Target, Lipoprotein SmpA/OmlA domain-containing protein from Roseateles (possibly one domain of it): MSARRTRGPVSRRQLLLGLAALAAGCAMTPAIRHDQLSLLSKGQTPAQVQALLGLPPLAQRSLTVEGRTLELHRYVLMTGSQPEVYVLAYEWGRLLYWGSIPEFKRQADPDLVRAITMMVGV
Starting binder, a nanobody numbered sequentially rather than by an antibody scheme: EVQLVESGGGLVQTGDSLRLSCAASGSSIPPSSMAWFRQAPGKQRELVARVTNKLRTAYADFAKVRFTISRDTAKQTVYLQMSSLRPEDTAVYYCAVQVLGRDYWGQGTQVTVSS

Here is the predicted structure of the unmutated complex.
């Protein structure tokens, strides 16, 4: 069975879903605003952060580094029209640090530096 | 299933010392990290100290001078030695451990420091 047998003309329903997906796609690129960063503080739970920011993270990753288990939550931060990857790190279910990828790599805590390196790539 | 049993809490006077103990059981995998947290009424639970399986420690600022965390890997037990206790140290103290990337919490032990 080849995919060509299922490639008939695009139906009106598929076009409408495609248009809705484009509109929903704009709504499905959720981002935090720069002014919301002031709402964050150390010790907040992921549920508290999600309530404050008004959206869930785009991705989550749990990593164990040097005997510490860190949970990294990825967001998009909008500064004006410029999107940037923004990461919140939790330990013991409590917010420990937040920043852009470059900010994490400059972090004095070597475990955070190692964690972000593992999250970004091999 | 991981089970945590805290002990050593109680009512003490300002300036006294206490030693908290927490034994972890129910897992053949030793915890990667063990910690003490505390929560006073109406406040958020906060880290007091933690120690990893590589014996690396970290302390909250209020605990750095007066408290010492240690662990006995053979017994899978974590201790918190608290000295020079103050009324503001009054809280429920919770043991916590990490096993295979999951957090497990004890039921807590009450520490009350009177004037």
């Amino acid at each position: 069975m080849s995919a060509r047998r299922t490639r008939g003309p695009v139906s009106r329903r598929q076009l409408l879903l495609g248009l809705a997906a484009l509109a929903a796609g704009c709504a499905m690129t959720p981002a935090i605003r720069h002014d919301q960063l002031s709402l964050l503080s150390k010790g907040q739970t992921p549920a508290q952060v999600q309530a404050l920011l008004g959206l869930p993270p785009l991705a989550q990753r749990s990593l164990t580094v040097e005997g510490r288990t860190l949970e990294l939550h990825r967001y998009v931060l909008m500064t004006g029209s410029q999107p940037e990857v923004y990461v919140l790190a939790y330990e013991w279910g409590r917010l420990l640090y937040w920043g852009s990828i470059p900010e994490f790599k400059r972090q004095a805590d070597p475990d955070l530096v190692r964690a972000i390196t593992m999250m970004v790539g091999v | 299933e991981v089970q945590l049993v805290e002990s050593g809490g109680g009512l003490v006077q300002t300036g006294d010392s206490l030693r908290l103990s927490c034994a972890a059981s129910g897992s053949s995998i030793p915890p990667s990290s063990m910690a003490w947290f505390r929560q006073a009424p109406g406040k958020q639970r906060e880290l007091v100290a933690r120690v990893t399986n590589k014996l690396r420690t970290a302390y909250a600022d209020f605990a750095k001078v007066r408290f010492t965390i240690s662990r006995d890997t053979a017994k899978q037990t974590v201790y918190l030695q608290m000295s020079s206790l103050r009324p503001e140290d009054t809280a429920v103290y919770y043991c916590a451990v990490q096993v295979l990337g999951r957090d497990y919490w004890g039921q807590g032990t009450q520490v009350t420091v009177s004037s």

Every structure described here is a computer model, and every effect on binding is a computed interface score rather than a laboratory measurement.

## Round 1: A35→L

Benchmarked against the baseline, which is here the starting design, the A35→L variant is predicted to rank far lower for binding. The baseline stays as it is. A35 sits in CDR1, where its small methyl side chain rests against the target's W92. Leucine is also nonpolar, so the character of the contact hardly changes, but its side chain is considerably larger. The model gives no trustworthy placement for L35, so its new contacts cannot be read. Since this edit stands alone, the loss belongs to it, and the likely reason is that the space beside W92 is too tight for the extra bulk.

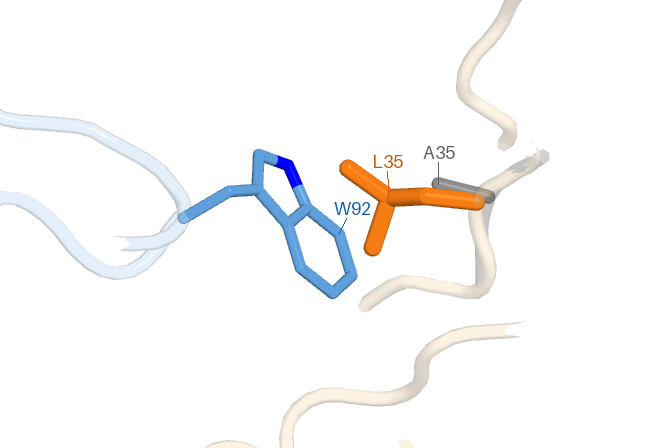
A35→L beside the target's W92, with the variant laid onto the earlier design's pose; the old side chain is gray, the new one orange and the target blue. These views use one predicted model apiece and draw its polar contacts as dashes; some don't hold up in repeat predictions, and the text doesn't count them.

## Round 2: S32→I, M34→L and N53→S

As a result of S32→I, M34→L and N53→S together, affinity is predicted to decrease, and the edits are dropped. In the baseline, the side chain of S32 (CDR1) hydrogen-bonds to the backbone of the target's G67 and also lies against that residue. M34 (CDR1) only grazes W92, and N53 (CDR2) only grazes G67. None of the three replacements is placed reliably. Isoleucine puts a nonpolar side chain where a polar one met G67, which may contribute to the loss, but the round cannot separate the three effects.

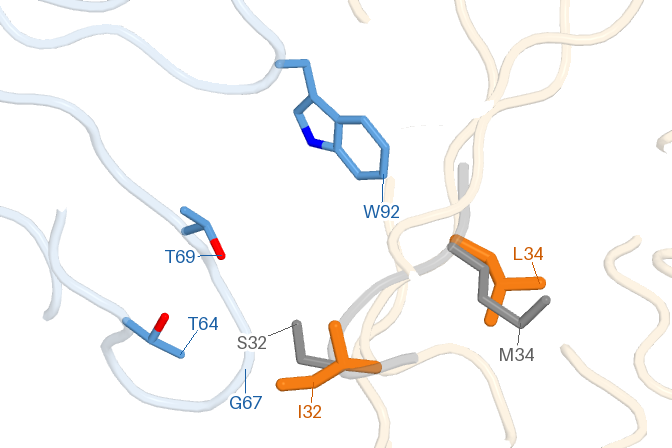
S32→I and M34→L, shown with the target's T64, G67, T69 and W92.

## Round 3: S32→D, N53→T and R56→T

Should S32→D, N53→T and R56→T be adopted, the target is predicted to be held more weakly, so the baseline is kept. S32 and N53 have the same contacts with G67 as before. R56, in CDR2, does more: it lies along the target's E66 and forms a salt bridge with D111. The contacts of the new residues are not modelled with confidence. Threonine carries no charge and cannot replace that salt bridge, a plausible part of the loss. Whether D32 helps or harms is hidden by its companions.

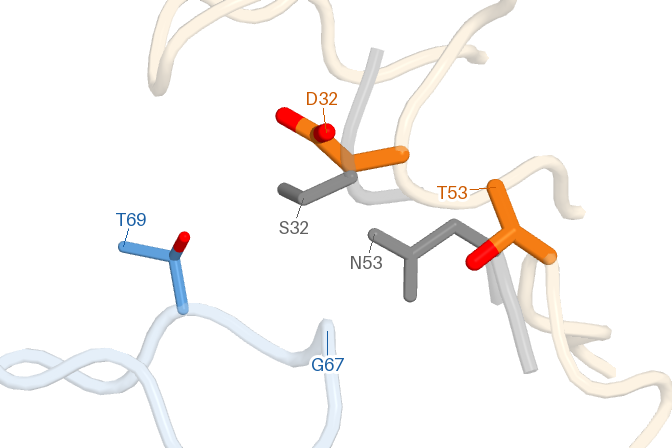
S32→D and N53→T, shown with the target's G67 and T69.

## Round 4: R56→G, A96→P and D103→E

The combined R56→G, A96→P and D103→E change is predicted to hurt binding badly, and none of it is carried forward. R56 again supplies the contact with E66 and the salt bridge with D111. A96 and D103, both in CDR3, rest against W92. Glycine has no side chain with which to reach either acid, so losing the arginine probably costs something. Proline stiffens the loop at 96, while glutamate keeps the charge of D103 on a longer side chain. With no dependable pose for the variant, the damage cannot be divided among the three.

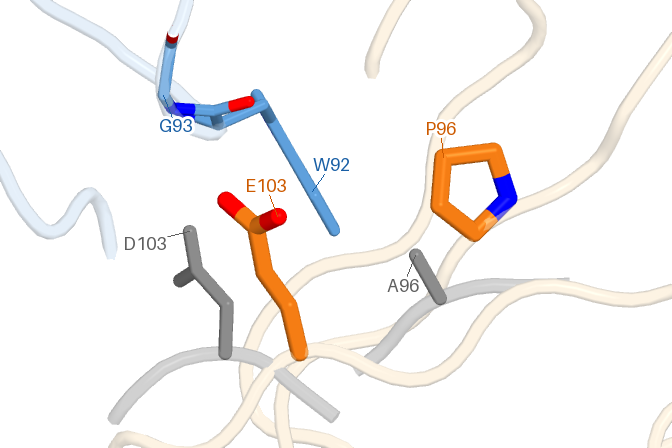
A96→P and D103→E, shown with the target's W92 and G93.

## Round 5: S33→A, K54→N and Q98→N

Benchmarked against the baseline, the S33→A, K54→N and Q98→N variant is predicted to rank higher for binding. It becomes the new baseline, carrying all three edits.

S33 (CDR1) lies against W92, and A33 still does. K54 (CDR2) forms a salt bridge with the target's E66, whereas N54 only brushes it. In CDR3, the side chain of Q98 hydrogen-bonds to the backbone of T69 and touches both T69 and W92; the shorter N98 keeps a hydrogen bond with T69 but loses the packing. Elsewhere, R45 now lies against the target's R94 and R50 against W92, while T52 leaves G67. The gain arrives despite the lost salt bridge, perhaps because the added contact with W92 compensates. No single edit can be credited.

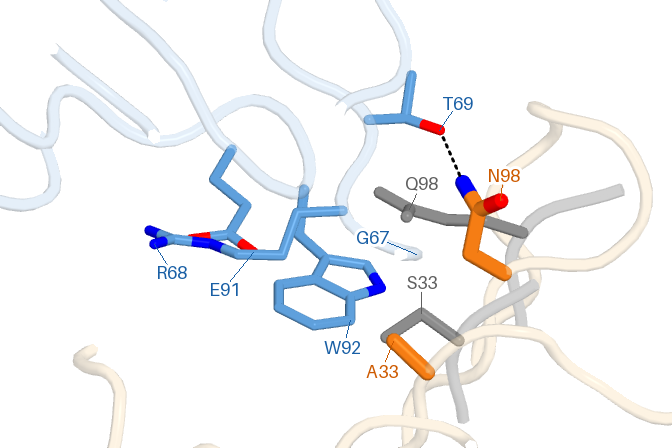
S33→A and Q98→N, shown with the target's G67, R68, T69, E91 and W92.

## Round 6: I29→S, S32→D and L55→G

As a result of I29→S, S32→D and L55→G, affinity is predicted to increase, and all three edits join the baseline. I29 (CDR1) and L55 (CDR2) have no steady contact with the target, and neither do their replacements. D32 still rests against G67 but gives up the hydrogen bond that S32 made to its backbone.

The visible gains lie in CDR3, where the backbone of V97 now hydrogen-bonds to W92 and N98 packs against the same tryptophan. Firmer contact with W92 may explain the improvement, though which edit brings it about is unclear. D32 also appeared in the weaker combination of round 3, so its effect cannot be judged apart from its company.

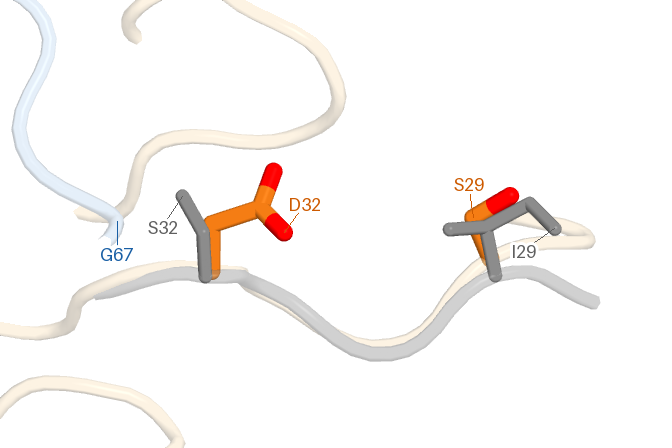
I29→S and S32→D, shown with the target's G67.

## Round 7: A35→L, R50→S and N54→P

Should A35→L, R50→S and N54→P be adopted, the target is predicted to be held far more weakly, and the baseline does not change. A35 still rests against W92. R50 (CDR2) forms a salt bridge with the target's E91 and lies against R68 and W92, despite the like charge of R68. N54 now hydrogen-bonds to E66. The variant's own contacts are too uncertain to describe. A35→L already does harm alone in round 1, so its bulk probably contributes here too; the shares of the other two edits remain unknown.

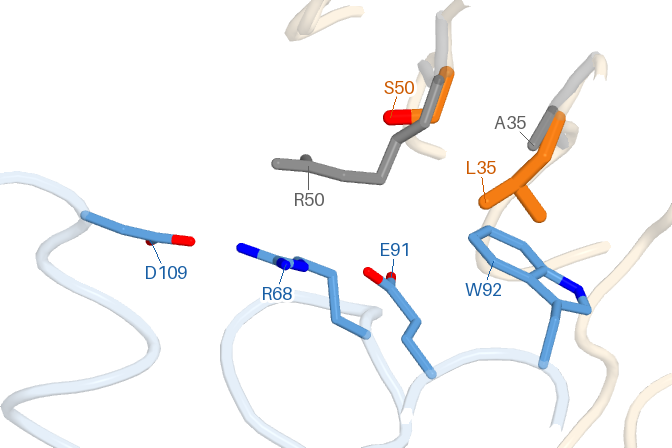
A35→L and R50→S, laid onto the earlier design's pose, with the target's R68, E91, W92 and D109.

## Round 8: A35→V, G101→Y and D103→G

The A35→V, G101→Y and D103→G change is predicted to hurt binding severely, leaving the baseline in place. A35 and D103 both lie against W92, while G101, in CDR3, only skims T69. Valine is larger than alanine, and tyrosine is vastly larger than glycine. Crowding is therefore a reasonable suspicion, though the loss of D103's side chain could matter as well. The variant has no reliable pose to settle the question.

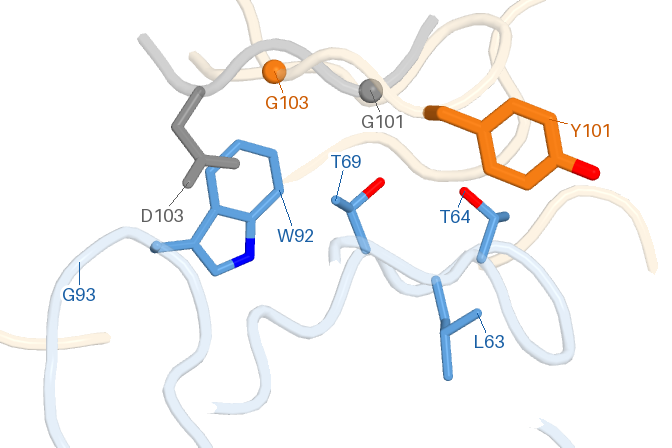
G101→Y and D103→G, shown with the target's L63, T64, T69, W92 and G93.

## Round 9: A33→P, R50→E and G101→D

Benchmarked against the baseline, the A33→P, R50→E and G101→D variant is predicted to rank far lower for binding and is set aside. A33 rests against W92, R50 holds its salt bridge with E91, and G101 stays at the edge of T69. Glutamate reverses the charge at position 50, so attraction to E91 would become repulsion, a likely contributor to the loss. Proline at 33 and aspartate at 101 change at the same time, and the modelled placement is too doubtful to rank the three.

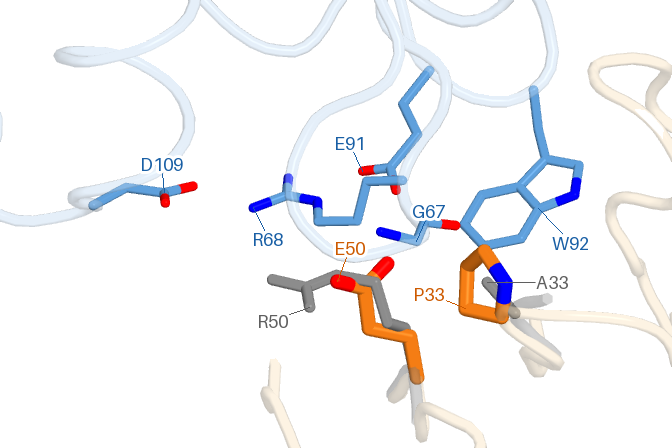
A33→P and R50→E, laid onto the earlier design's pose, with the target's G67, R68, E91, W92 and D109.

## Round 10: A35→S, N54→S and A96→N

As a result of A35→S, N54→S and A96→N, affinity is predicted to fall sharply, so the baseline stands. A35 and A96 both present small nonpolar side chains to W92, and N54 hydrogen-bonds to E66. Serine is close to alanine in size, so bulk is a poor explanation at position 35 this time. Putting polar groups at two places beside W92 may be what costs binding, but N54→S is mixed in, and the new contacts cannot be trusted.

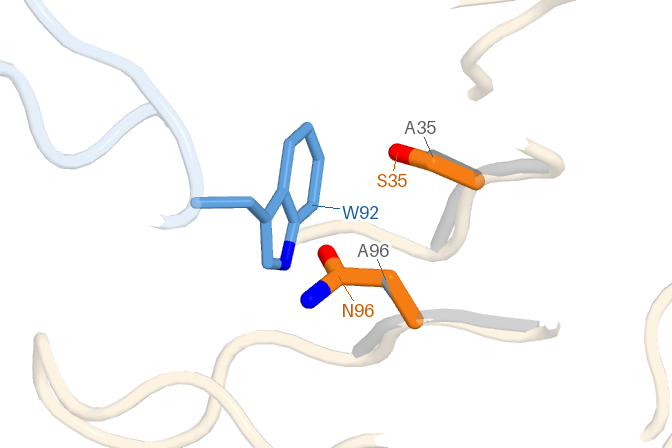
A35→S and A96→N beside the target's W92, laid onto the earlier design's pose.

## Round 11: L100→G

Should L100→G be adopted, the target is predicted to be held about equally tightly; the edit is not carried forward. L100 is in CDR3 but has no steady contact with the target, and G100 has none either. Removing a large nonpolar side chain here takes nothing away from the modelled interface, which fits the flat result.

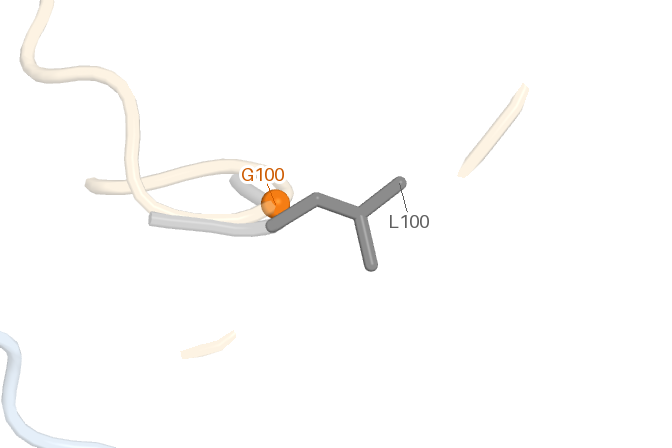
L100→G in CDR3, with no target residue close enough to be drawn.

## Round 12: A33→P, R56→M and G101→P

The A33→P, R56→M and G101→P change is predicted to hurt binding greatly, and the baseline is retained. A33 lies against W92, R56 packs along E66 and pairs with D111, and G101 barely reaches T69. Methionine is long enough to occupy similar space to arginine but has no charge to offer D111, which probably matters. Two prolines enter CDR loops in the same round, however, and without a firm pose their part cannot be separated.

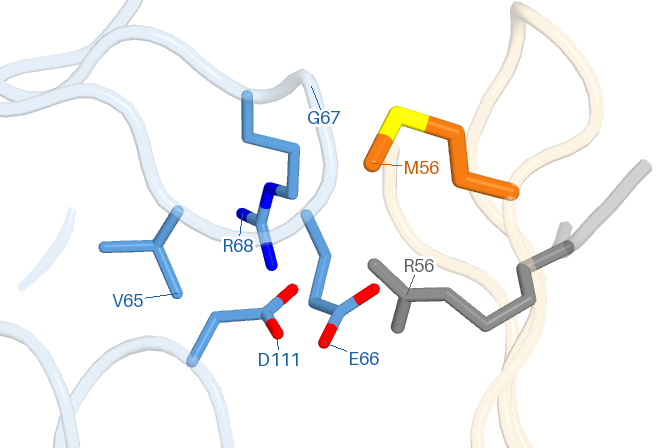
R56→M, shown with the target's V65, E66, G67, R68 and D111.

## Round 13: A58→G

Benchmarked against the baseline, the A58→G variant is predicted to rank higher for binding, and G58 is carried forward. Because it is a single edit, the gain is its own. Yet A58, listed in CDR2, has no steady contact with the target, and neither does G58. The contacts at this position do not explain the improvement. Glycine is smaller and more flexible than alanine, so an indirect effect through the loop is possible, but nothing here demonstrates it.

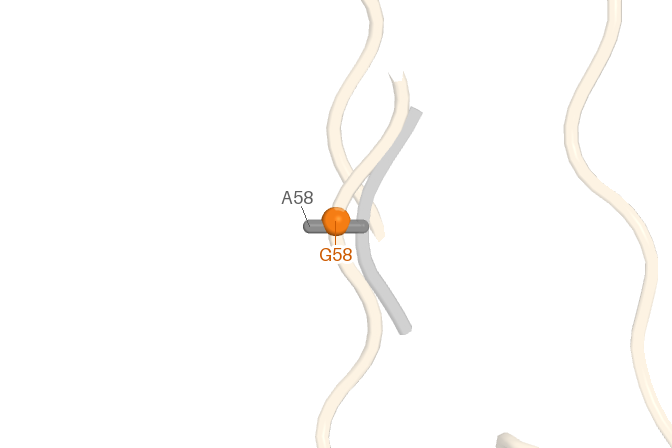
A58→G in CDR2, with no target residue close enough to be drawn.

## Round 14: M34→V, R56→H and N98→Y

As a result of M34→V, R56→H and N98→Y, affinity is predicted to drop steeply, and the edits are rejected. M34 only grazes W92. R56 keeps its salt bridge with D111, and N98 combines a hydrogen bond to T69 with packing against W92. Tyrosine is much bulkier than asparagine and may not fit that spot, while histidine is a weaker source of positive charge than arginine. The variant's pose is unreliable, so neither idea can be confirmed.

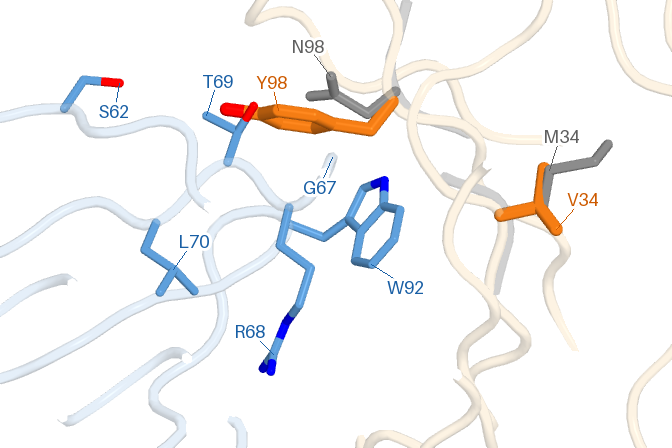
M34→V and N98→Y, laid onto the earlier design's pose, with the target's S62, G67, R68, T69, L70 and W92.

## Round 15: R50→N, R56→F and D103→T

Should R50→N, R56→F and D103→T be adopted, the target is predicted to be held far more weakly, and the baseline is unchanged. R50 pairs with E91 and also touches R68 and W92; R56 pairs with D111 and lies along E66; D103 hydrogen-bonds to W92 and packs against it. Asparagine and phenylalanine are both uncharged, so two salt bridges lose their positive partners at once. That is a likely source of the loss, although D103→T may add to it and no dependable pose shows what replaces these contacts.

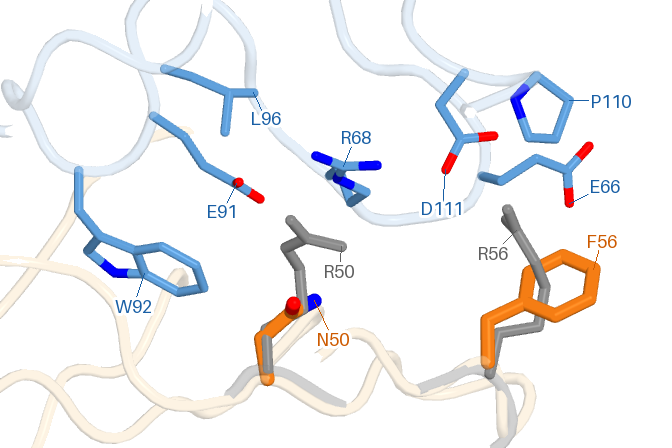
R50→N and R56→F, laid onto the earlier design's pose, with the target's E66, R68, E91, W92, L96, P110 and D111.

## Round 16: S28→T

The S28→T change is predicted to be roughly neutral for binding, and it is not adopted. S28 lies in CDR1 without steady contact with the target, and T28 makes none. Threonine keeps the hydroxyl group and adds only a methyl, a modest change away from the interface.

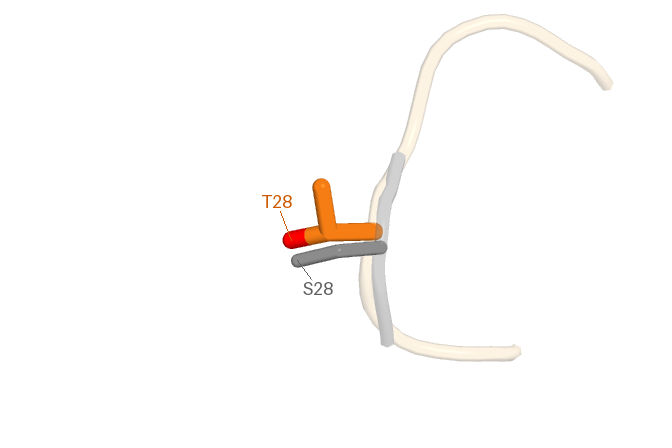
S28→T in CDR1, with no target residue close enough to be drawn.

## Final design and lessons

The best design overall is the baseline from round 13, carrying I29→S, S32→D, S33→A, K54→N, L55→G, A58→G and Q98→N: EVQLVESGGGLVQTGDSLRLSCAASGSSSPPDAMAWFRQAPGKQRELVARVTNNGRTGYADFAKVRFTISRDTAKQTVYLQMSSLRPEDTAVYYCAVNVLGRDYWGQGTQVTVSS

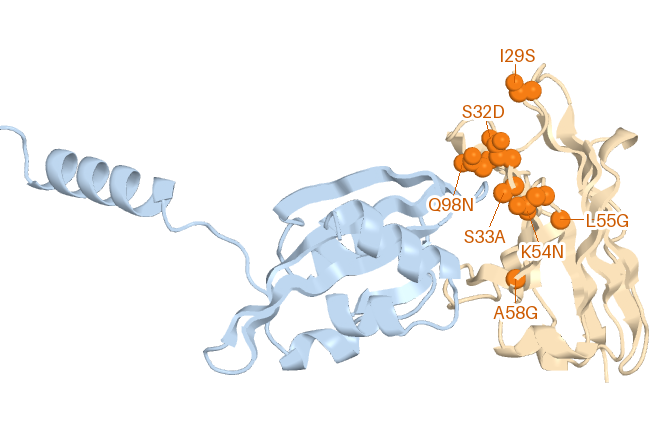
The whole modelled complex, with the target pale blue, the binder pale orange and the side chains that differ from the start shown as orange spheres.

It is predicted to bind far better than the starting design, with moderate confidence in the modelled interface.

The predictions favor a binder built around the target's W92. A33, A35 and A96 meet it with small side chains, joined by N98 and D103. Position 35 has the clearest evidence: leucine alone is strongly unfavorable, and valine and serine appear only in losing combinations. Keeping alanine there is the safest reading. Proline at 33, proline or asparagine at 96, and glutamate, glycine or threonine at 103 also appear only in losing groups, so caution is sensible, but their separate effects are unknown.

The acidic residues E91 and D111 favor positive partners. R50 and R56 fill those roles, and every replacement at either position belongs to a losing combination. That supports keeping both arginines without proving that each is essential. At 54, asparagine can stand in for lysine near E66, at least alongside its companion edits. At 98, asparagine suits the contacts with T69 and W92, while tyrosine is doubtful.

Near G67, D32 is compatible with a strong design, but its own contribution is unresolved. Away from direct contact, A58→G is favored by itself, whereas L100→G and S28→T make little difference. The predictions therefore favor preserving the contacts with W92 and the two arginines, and avoiding added bulk at position 35.